# A nanobody against a BrnT family toxin

The starting design is a 119-residue nanobody that meets its target, a bacterial BrnT family toxin, with all three CDR loops and a little framework.

Target: MIDWADVRGFDWDEGNSRKSVDKHSVSQAEAEQVSFNQPLLVVADPKHSALDPRYHALGITDDGRRLHVSFTLRAANTLIRVISARDMHRKERAIHDQTSESQT

Starting design: QVKLEESGGGLVQAGRSLRLSCAASEHLDSLFWMGWFRQAPGKERESVAVIFGSSGYTSYADSVKGRFTISRDNAKKTLYLQMNSLKPEDTAVYYCAARRPDLLYERSWGQGTQVTVSS

Here is the predicted structure of the unmutated complex.
Amino acid sequence: MIDWADVRGFDWDEGNSRKSVDKHSVSQAEAEQVSFNQPLLVVADPKHSALDPRYHALGITDDGRRLHVSFTLRAANTLIRVISARDMHRKERAIHDQTSESQT
Amino acid sequence: QVKLEESGGGLVQAGRSLRLSCAASEHLDSLFWMGWFRQAPGKERESVAVIFGSSGYTSYADSVKGRFTISRDNAKKTLYLQMNSLKPEDTAVYYCAARRPDLLYERSWGQGTQVTVSS
């Protein structure tokens, strides 16, 4: 479970700063916007151990672009390190839409 | 709900600067984030700049990087947006927004302040 009170920002370096722009045309700003807009769904990735946890966020940019952001936490769970950001697939959009209806 | 009240909007010539302020009812460093959003006529509301409550980490929209600076004064419970090198496309109603750390709560919004940039 992520304690959002401890989250202090994002971790960008040469290893991840251009990956999503180059592969999926998603800027750092767009990936960060997912954290600021609603609705936002975050789930743990079941394929990773508790020692290297990974998460998936389904959220929206300011222009309404629906993104899937895979990320981990760094610096004692205080920084979000984006692994990849891309457009949602059809099933992800369906899940995100259902979550919106439930939260409203 | 965090109560938020913006000020500092107005009419300004392109290339000039303007500083927006947002007074908050809570300590800023106890929030997940505070930020500035804007909405131009016929467009959706978009984020402009956001600052994280505990760390002061800042996030900017690509269209404003290098021109706008978000800052805060925690003692005064006030968030600022310094807008330099203004362009006509920056014309919008600017909103202060905040989010508490629990994702179950909705974002809190101010009433907005109009910024108009003339050529």

Every structure and binding outcome here is computed, not measured. Numbering is sequential along each chain, and residues belong to the binder unless marked as the target's.

In CDR1, Phe32 rests against target Trp4 and Val7. Trp33 joins Val50 and Phe52 of CDR2 around target Phe36. Ser54 and Ser55 hydrogen-bond to target Arg8, and Tyr57 and Ser59 to target Glu32. CDR3 reaches target Trp4, Ala5 and Phe36 through Gln38.

Each mutant is made from, and compared with, the best design so far, called the incumbent.

## CDR1 and its neighbouring loops

Problem: In the computational model, does W33A/E106L tighten or loosen the complex?

Solution: It loosens it. Trp33 lies against target Phe36, while Glu106 in CDR3 only grazes target Gln38. The mutant cannot be placed reliably. Losing the aromatic contact is a plausible cause, but neither replacement is tested alone.

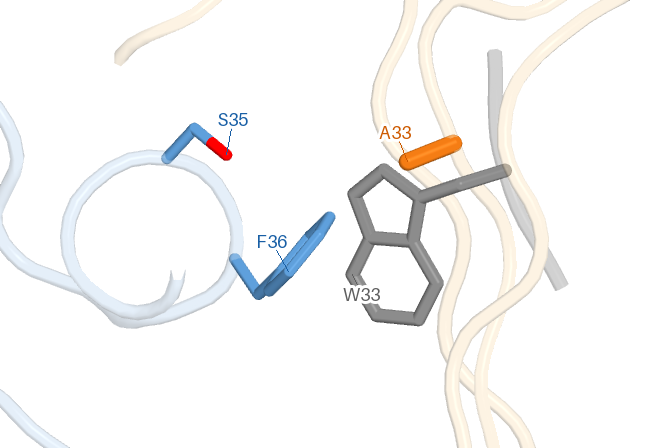
W33A beside target Ser35 and Phe36, with the old side chain gray, the new one orange and target residues blue. Each close-up shows one of several predicted models, with close polar atoms joined by dashes; the description keeps to bonds found in a majority of the models.

Problem: Does M34L improve, impair or maintain predicted binding?

Solution: It likely improves it, and this mutant becomes the incumbent. Neither methionine nor leucine keeps a contact with the target, so the interface does not explain the gain. This CDR1 position usually faces a nanobody's core, where leucine may better support the loop.

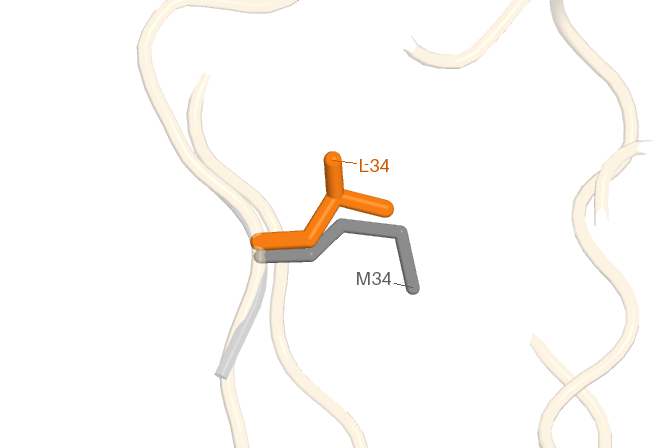
M34L, with no target residue near enough to draw.

Problem: Is W33L/S54W a stronger or weaker predicted binder than the incumbent?

Solution: A much weaker one. In the incumbent, Trp33 touches target Phe36 and hydrogen-bonds to the backbone of target Ser35, while Ser54 bonds to target Arg8. Leucine lacks the indole's broad face and NH donor, and tryptophan may crowd position 54. Either could explain why no dependable pose emerges.

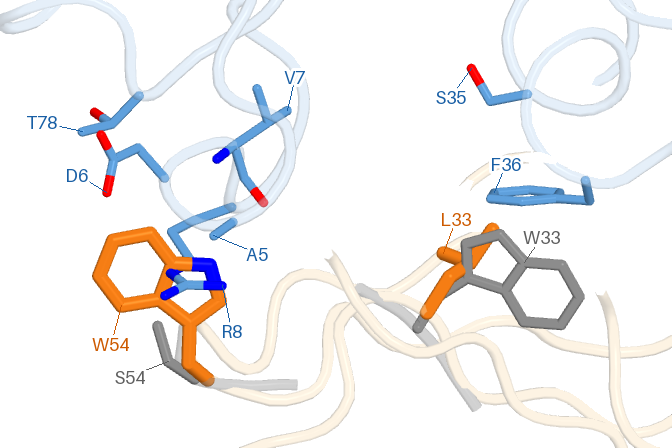
W33L/S54W overlaid on the earlier pose, near target Arg8, Ser35 and Phe36.

Problem: Is the modelled effect of L31D/F32I/R99Y/L103F on affinity enhancing, neutral or detrimental?

Solution: Strongly detrimental. Leu31 has no lasting contact, but Phe32 and Leu103 both meet target Trp4, and Arg99 lies along target Gln38. Reshaping these side chains together may spoil the fit, although the mutant's placement is uncertain and no single replacement can be blamed.

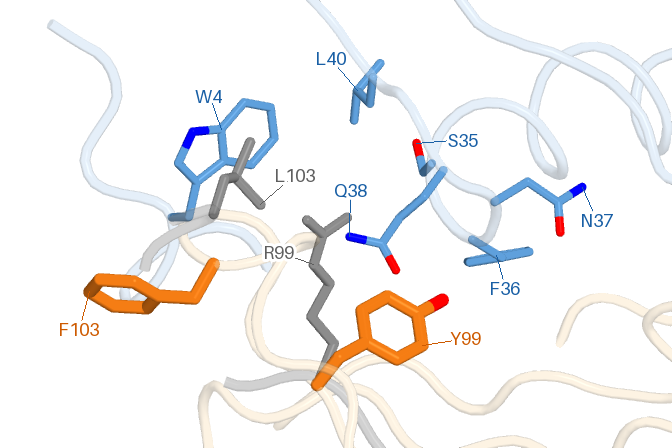
R99Y/L103F overlaid on the earlier pose, near target Trp4, Gln38 and Leu40.

## CDR2 and CDR3 along the target surface

Problem: Would Y57W/S59N likely compromise the binder's hold?

Solution: Yes, the predicted loss is large. Tyr57 covers target Gly9 and Phe10, Ser59 touches target Phe36, and both hydrogen-bond to target Glu32. Hydroxyls suit a carboxylate, and the larger replacements may misplace their donors. The model finds no convincing arrangement.

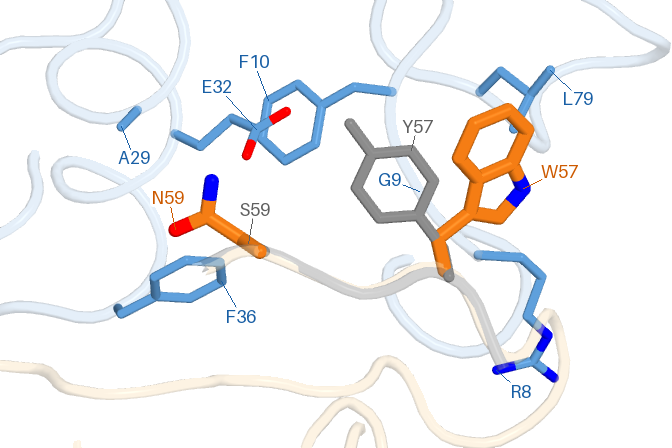
Y57W/S59N overlaid on the earlier pose, near target Gly9, Phe10, Glu32 and Phe36.

Problem: What is the net effect of S55G/Y105N on binding?

Solution: A predicted gain, giving a new incumbent. Gly55 gives up serine's hydrogen bond to the backbone of target Arg8. Where Tyr105 only brushes target Gln38, Asn105 makes a backbone hydrogen bond to it and bonds to the backbone of target Leu40. Arg99 shifts to the backbone of target Ser35 and Asn37, and Leu104 reaches target Trp4. Better seating of CDR3 may contribute, as may glycine's flexibility.

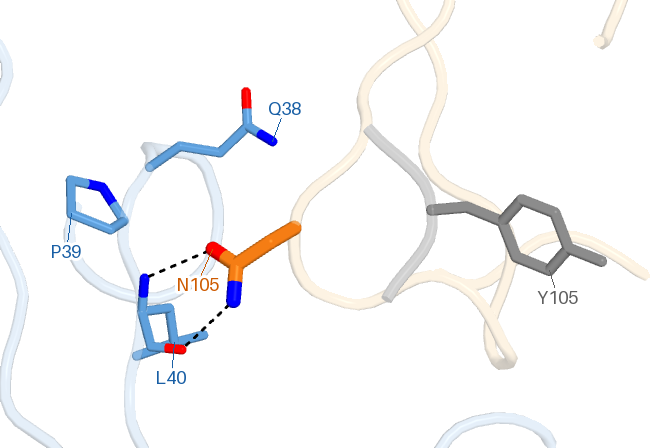
Y105N beside target Gln38, Pro39 and Leu40, with the old binder overlaid on the new pose.

Problem: Does S54K tighten or loosen the modelled complex?

Solution: It loosens it greatly. Ser54 sits against target Arg8, whereas Lys54 ends up skimming target Phe36 and Asn37 in a shifted pose. CDR3 loses contacts with target Trp4, Ser35 and Leu40. A long, positive side chain probably fits poorly beside arginine.

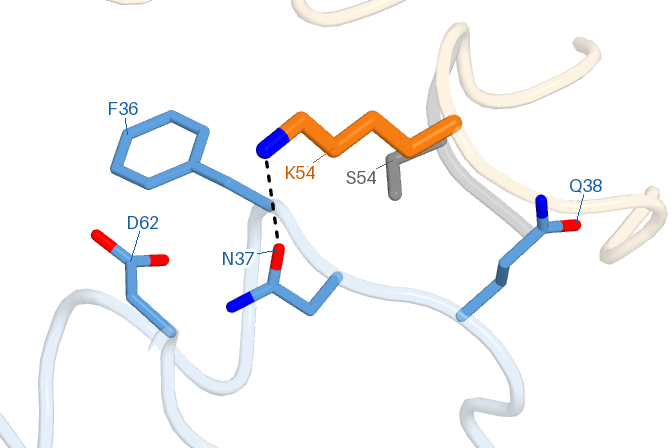
S54K with target Phe36, Asn37 and Gln38, the old binder overlaid on the new pose.

Problem: Is G55S/N105S expected to improve, impair or maintain binding?

Solution: It likely impairs it. Ser55 regains its bond to the backbone of target Arg8. Ser105 keeps the backbone bond to target Gln38 but loses target Leu40, and Arg99 lets go of target Ser35 and Asn37. Restoring a local hydrogen bond need not improve the whole interface.

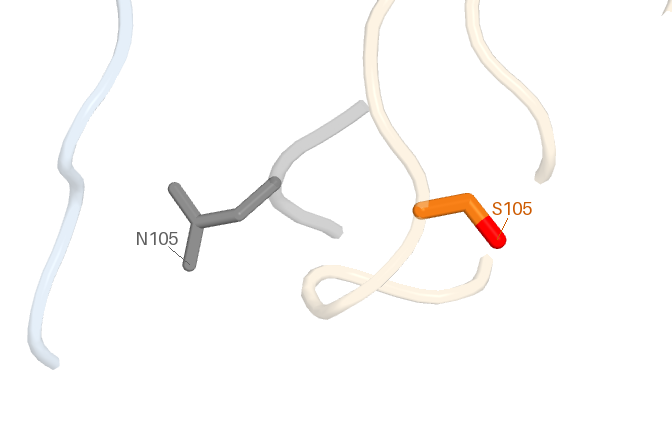
N105S, with the old binder overlaid on the new pose and no target residue near enough to draw.

Problem: Which better describes V50E/G55N, a stronger binder or a weaker one?

Solution: A far weaker one, by prediction. Val50 contacts target Phe36, and Gly55 lightly touches target Arg8. No reliable pose remains. Burying a carboxylate against a phenyl ring is probably costly, and asparagine may also disturb the CDR2 turn.

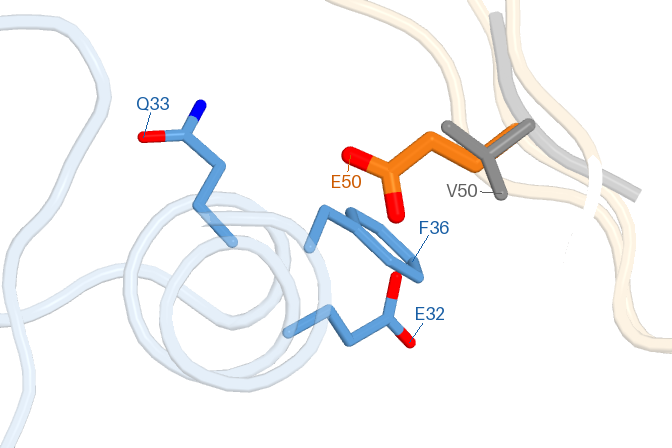
V50E overlaid on the earlier pose, near target Glu32, Gln33 and Phe36.

Problem: Should V50E/S54E/G55N/N105Q be classed as enhancing, neutral or detrimental?

Solution: Highly detrimental to computed affinity. The replacements alter contacts with target Phe36, Arg8, Gln38 and Leu40, and the mutant has no trustworthy placement. Glu54 could in principle pair with target Arg8, but any such attraction fails to rescue this combination.

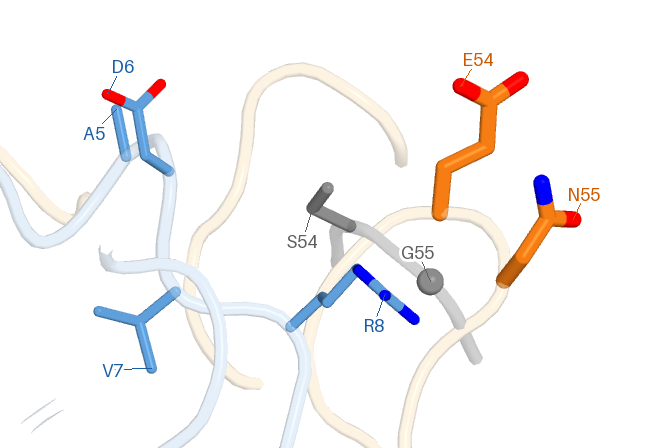
S54E/G55N overlaid on the earlier pose, near target Ala5 through Arg8.

Problem: Would G55R likely compromise the hold on the target?

Solution: Yes, severely in the model. Gly55 just reaches target Arg8, and with arginine there the binder finds no clear position. Charge repulsion, added bulk and the loss of glycine's backbone freedom are all possible reasons.

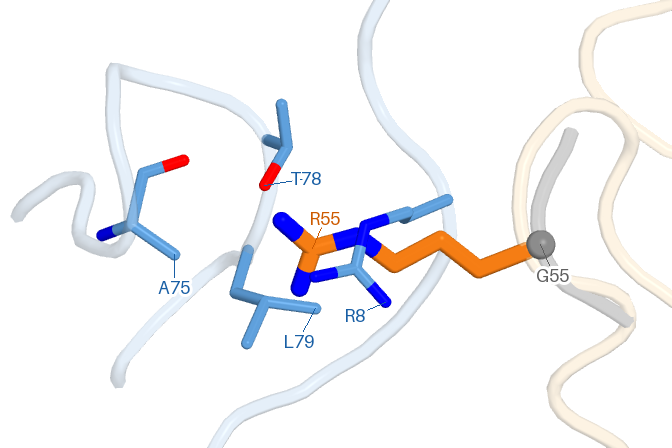
G55R overlaid on the earlier pose, near target Arg8, Ala75, Thr78 and Leu79.

## The CDR1 rim and the loops facing target Arg8 and Gln38

Problem: What is the net effect of altering the incumbent by S30R/S54G/R99K/R100E?

Solution: A gain in predicted binding, and all four replacements carry forward. Gly54 exchanges serine's packing for a backbone hydrogen bond to target Arg8. Tyr57 adds a backbone-to-backbone bond with that residue and reaches target Phe36, suggesting that CDR2 settles closer. Lys99 bonds to target Gln38 instead of target Ser35 and Asn37. Arg30 grazes target Ala5, and position 100 still has no steady partner. The credit cannot be divided.

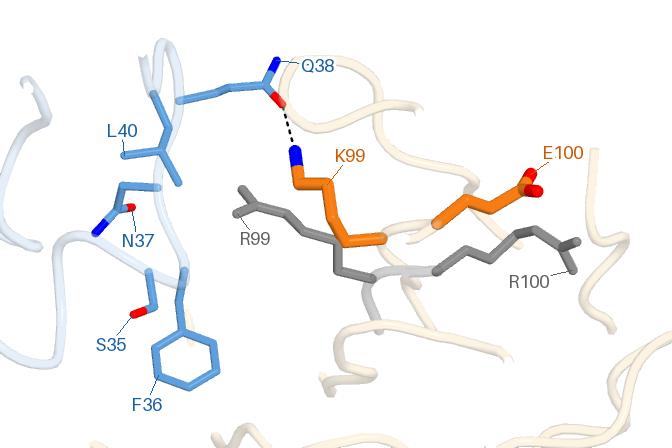
R99K/R100E near target Ser35, Asn37 and Gln38.

Problem: In the model, does D29W/V50H/G55P/Y57F tighten or loosen the complex?

Solution: It loosens it sharply, leaving no credible pose. Phe57 lacks the hydroxyl that bonds to target Glu32, histidine brings polarity toward target Phe36, and proline constrains the turn. Tryptophan adds bulk where Asp29 scarcely meets target Ala5. Any of these could contribute.

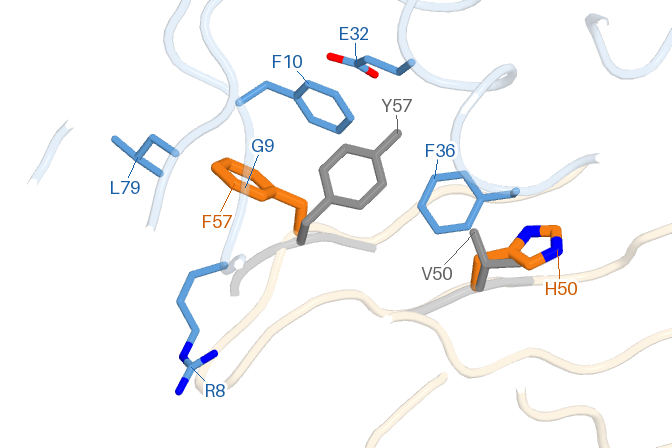
V50H/Y57F overlaid on the earlier pose, near target Phe10, Glu32 and Phe36.

Problem: Does R30K/N105S improve, impair or maintain computed binding?

Solution: It likely improves it, and this mutant takes over as incumbent. Position 30 still only skims target Ala5. Ser105 trades asparagine's contacts with target Pro39, Leu40 and Gln103 for a backbone bond to target Gln38, while Leu103 gains packing against target Trp4 and Leu40. N105S also appears in an earlier, losing mutant, so its effect may depend on context, or its companion replacements may decide the outcomes.

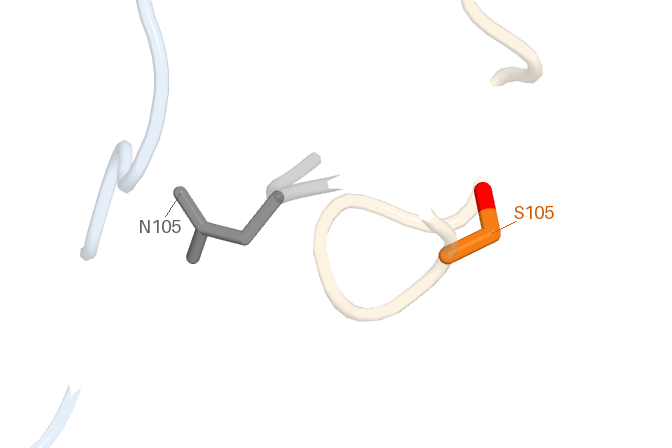
N105S, with the old binder overlaid on the new pose and no target residue within drawing range.

Problem: Is G55V a stronger or weaker predicted binder than the incumbent?

Solution: A much weaker one. Valine makes fuller contact with target Arg8, but Gly54 and Tyr57 lose their backbone bonds to it, and Tyr57 leaves target Phe36. The branched side chain probably prevents a loop shape that glycine allows.

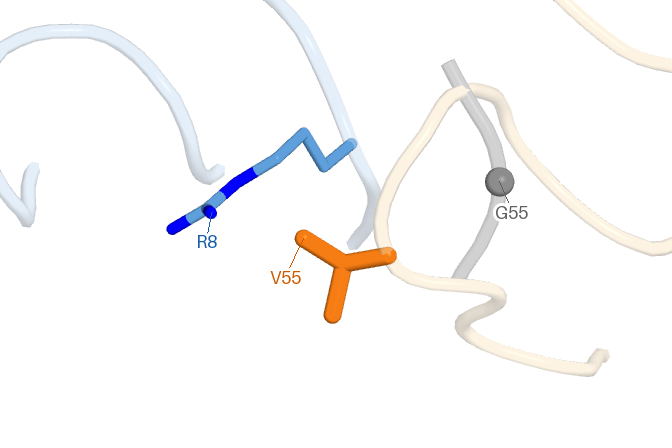
G55V beside target Arg8.

Problem: Is F32W/F52M/G54A/G56Q enhancing, neutral or detrimental to predicted affinity?

Solution: Severely detrimental. Phe52 spans target Val7 through Phe10 as well as target Phe36, a surface that methionine may cover poorly. Tryptophan enlarges the residue facing target Trp4, and two glycines near target Arg8 acquire side chains. The mutant's pose is unresolved, and these effects cannot be separated.

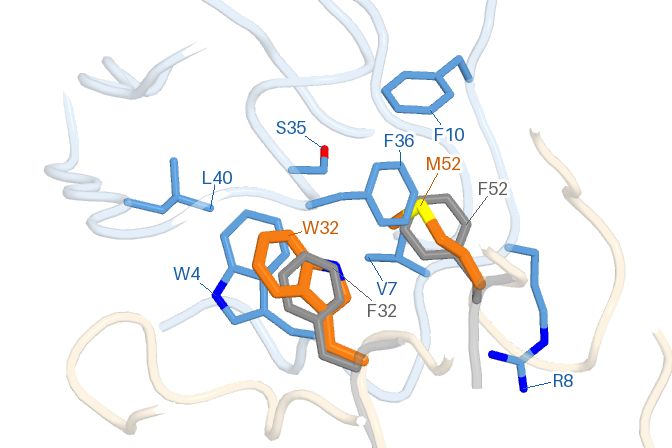
F32W/F52M overlaid on the earlier pose, near target Trp4, Val7, Arg8, Phe10 and Phe36.

## The whole interface

The best design carries S30K/M34L/S54G/S55G/R99K/R100E/Y105S. Its interface is confidently modelled, and its predicted binding is far better than the starting design's.

Final design: QVKLEESGGGLVQAGRSLRLSCAASEHLDKLFWLGWFRQAPGKERESVAVIFGGGGYTSYADSVKGRFTISRDNAKKTLYLQMNSLKPEDTAVYYCAAKEPDLLSERSWGQGTQVTVSS

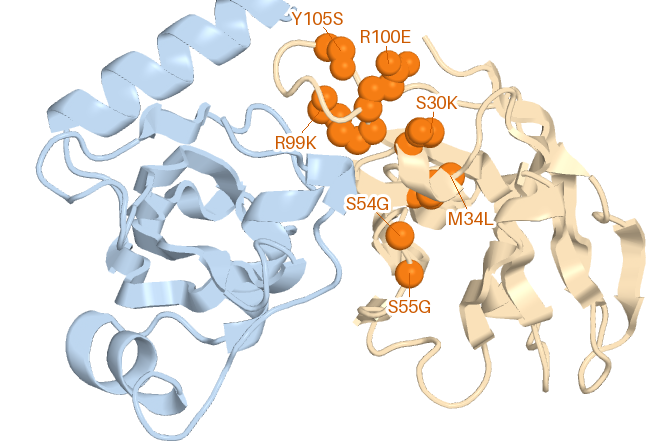
The final complex, with the target pale blue, the binder pale orange and side chains that differ from the start as orange spheres.

The predictions favor a nonpolar cluster of Trp33, Val50, Phe52 and Tyr57 around target Phe36, with Trp33 also bonding to the backbone of target Ser35 and Tyr57 to target Glu32. Phe32 and Leu103 cover target Trp4, while the polar residues Lys99, Ser105 and Arg107 engage target Gln38. Leucine is preferred to methionine at 34, without steady target contact.

Beside target Arg8, the predictions favor small residues that allow backbone hydrogen bonds: glycine at 55, and glycine or serine at 54. They argue most directly against lysine at 54 and arginine or valine at 55. Combined mutants also suggest avoiding polar or charged residues at 50 and leaving the aromatic residues at 32, 33, 52 and 57 in place.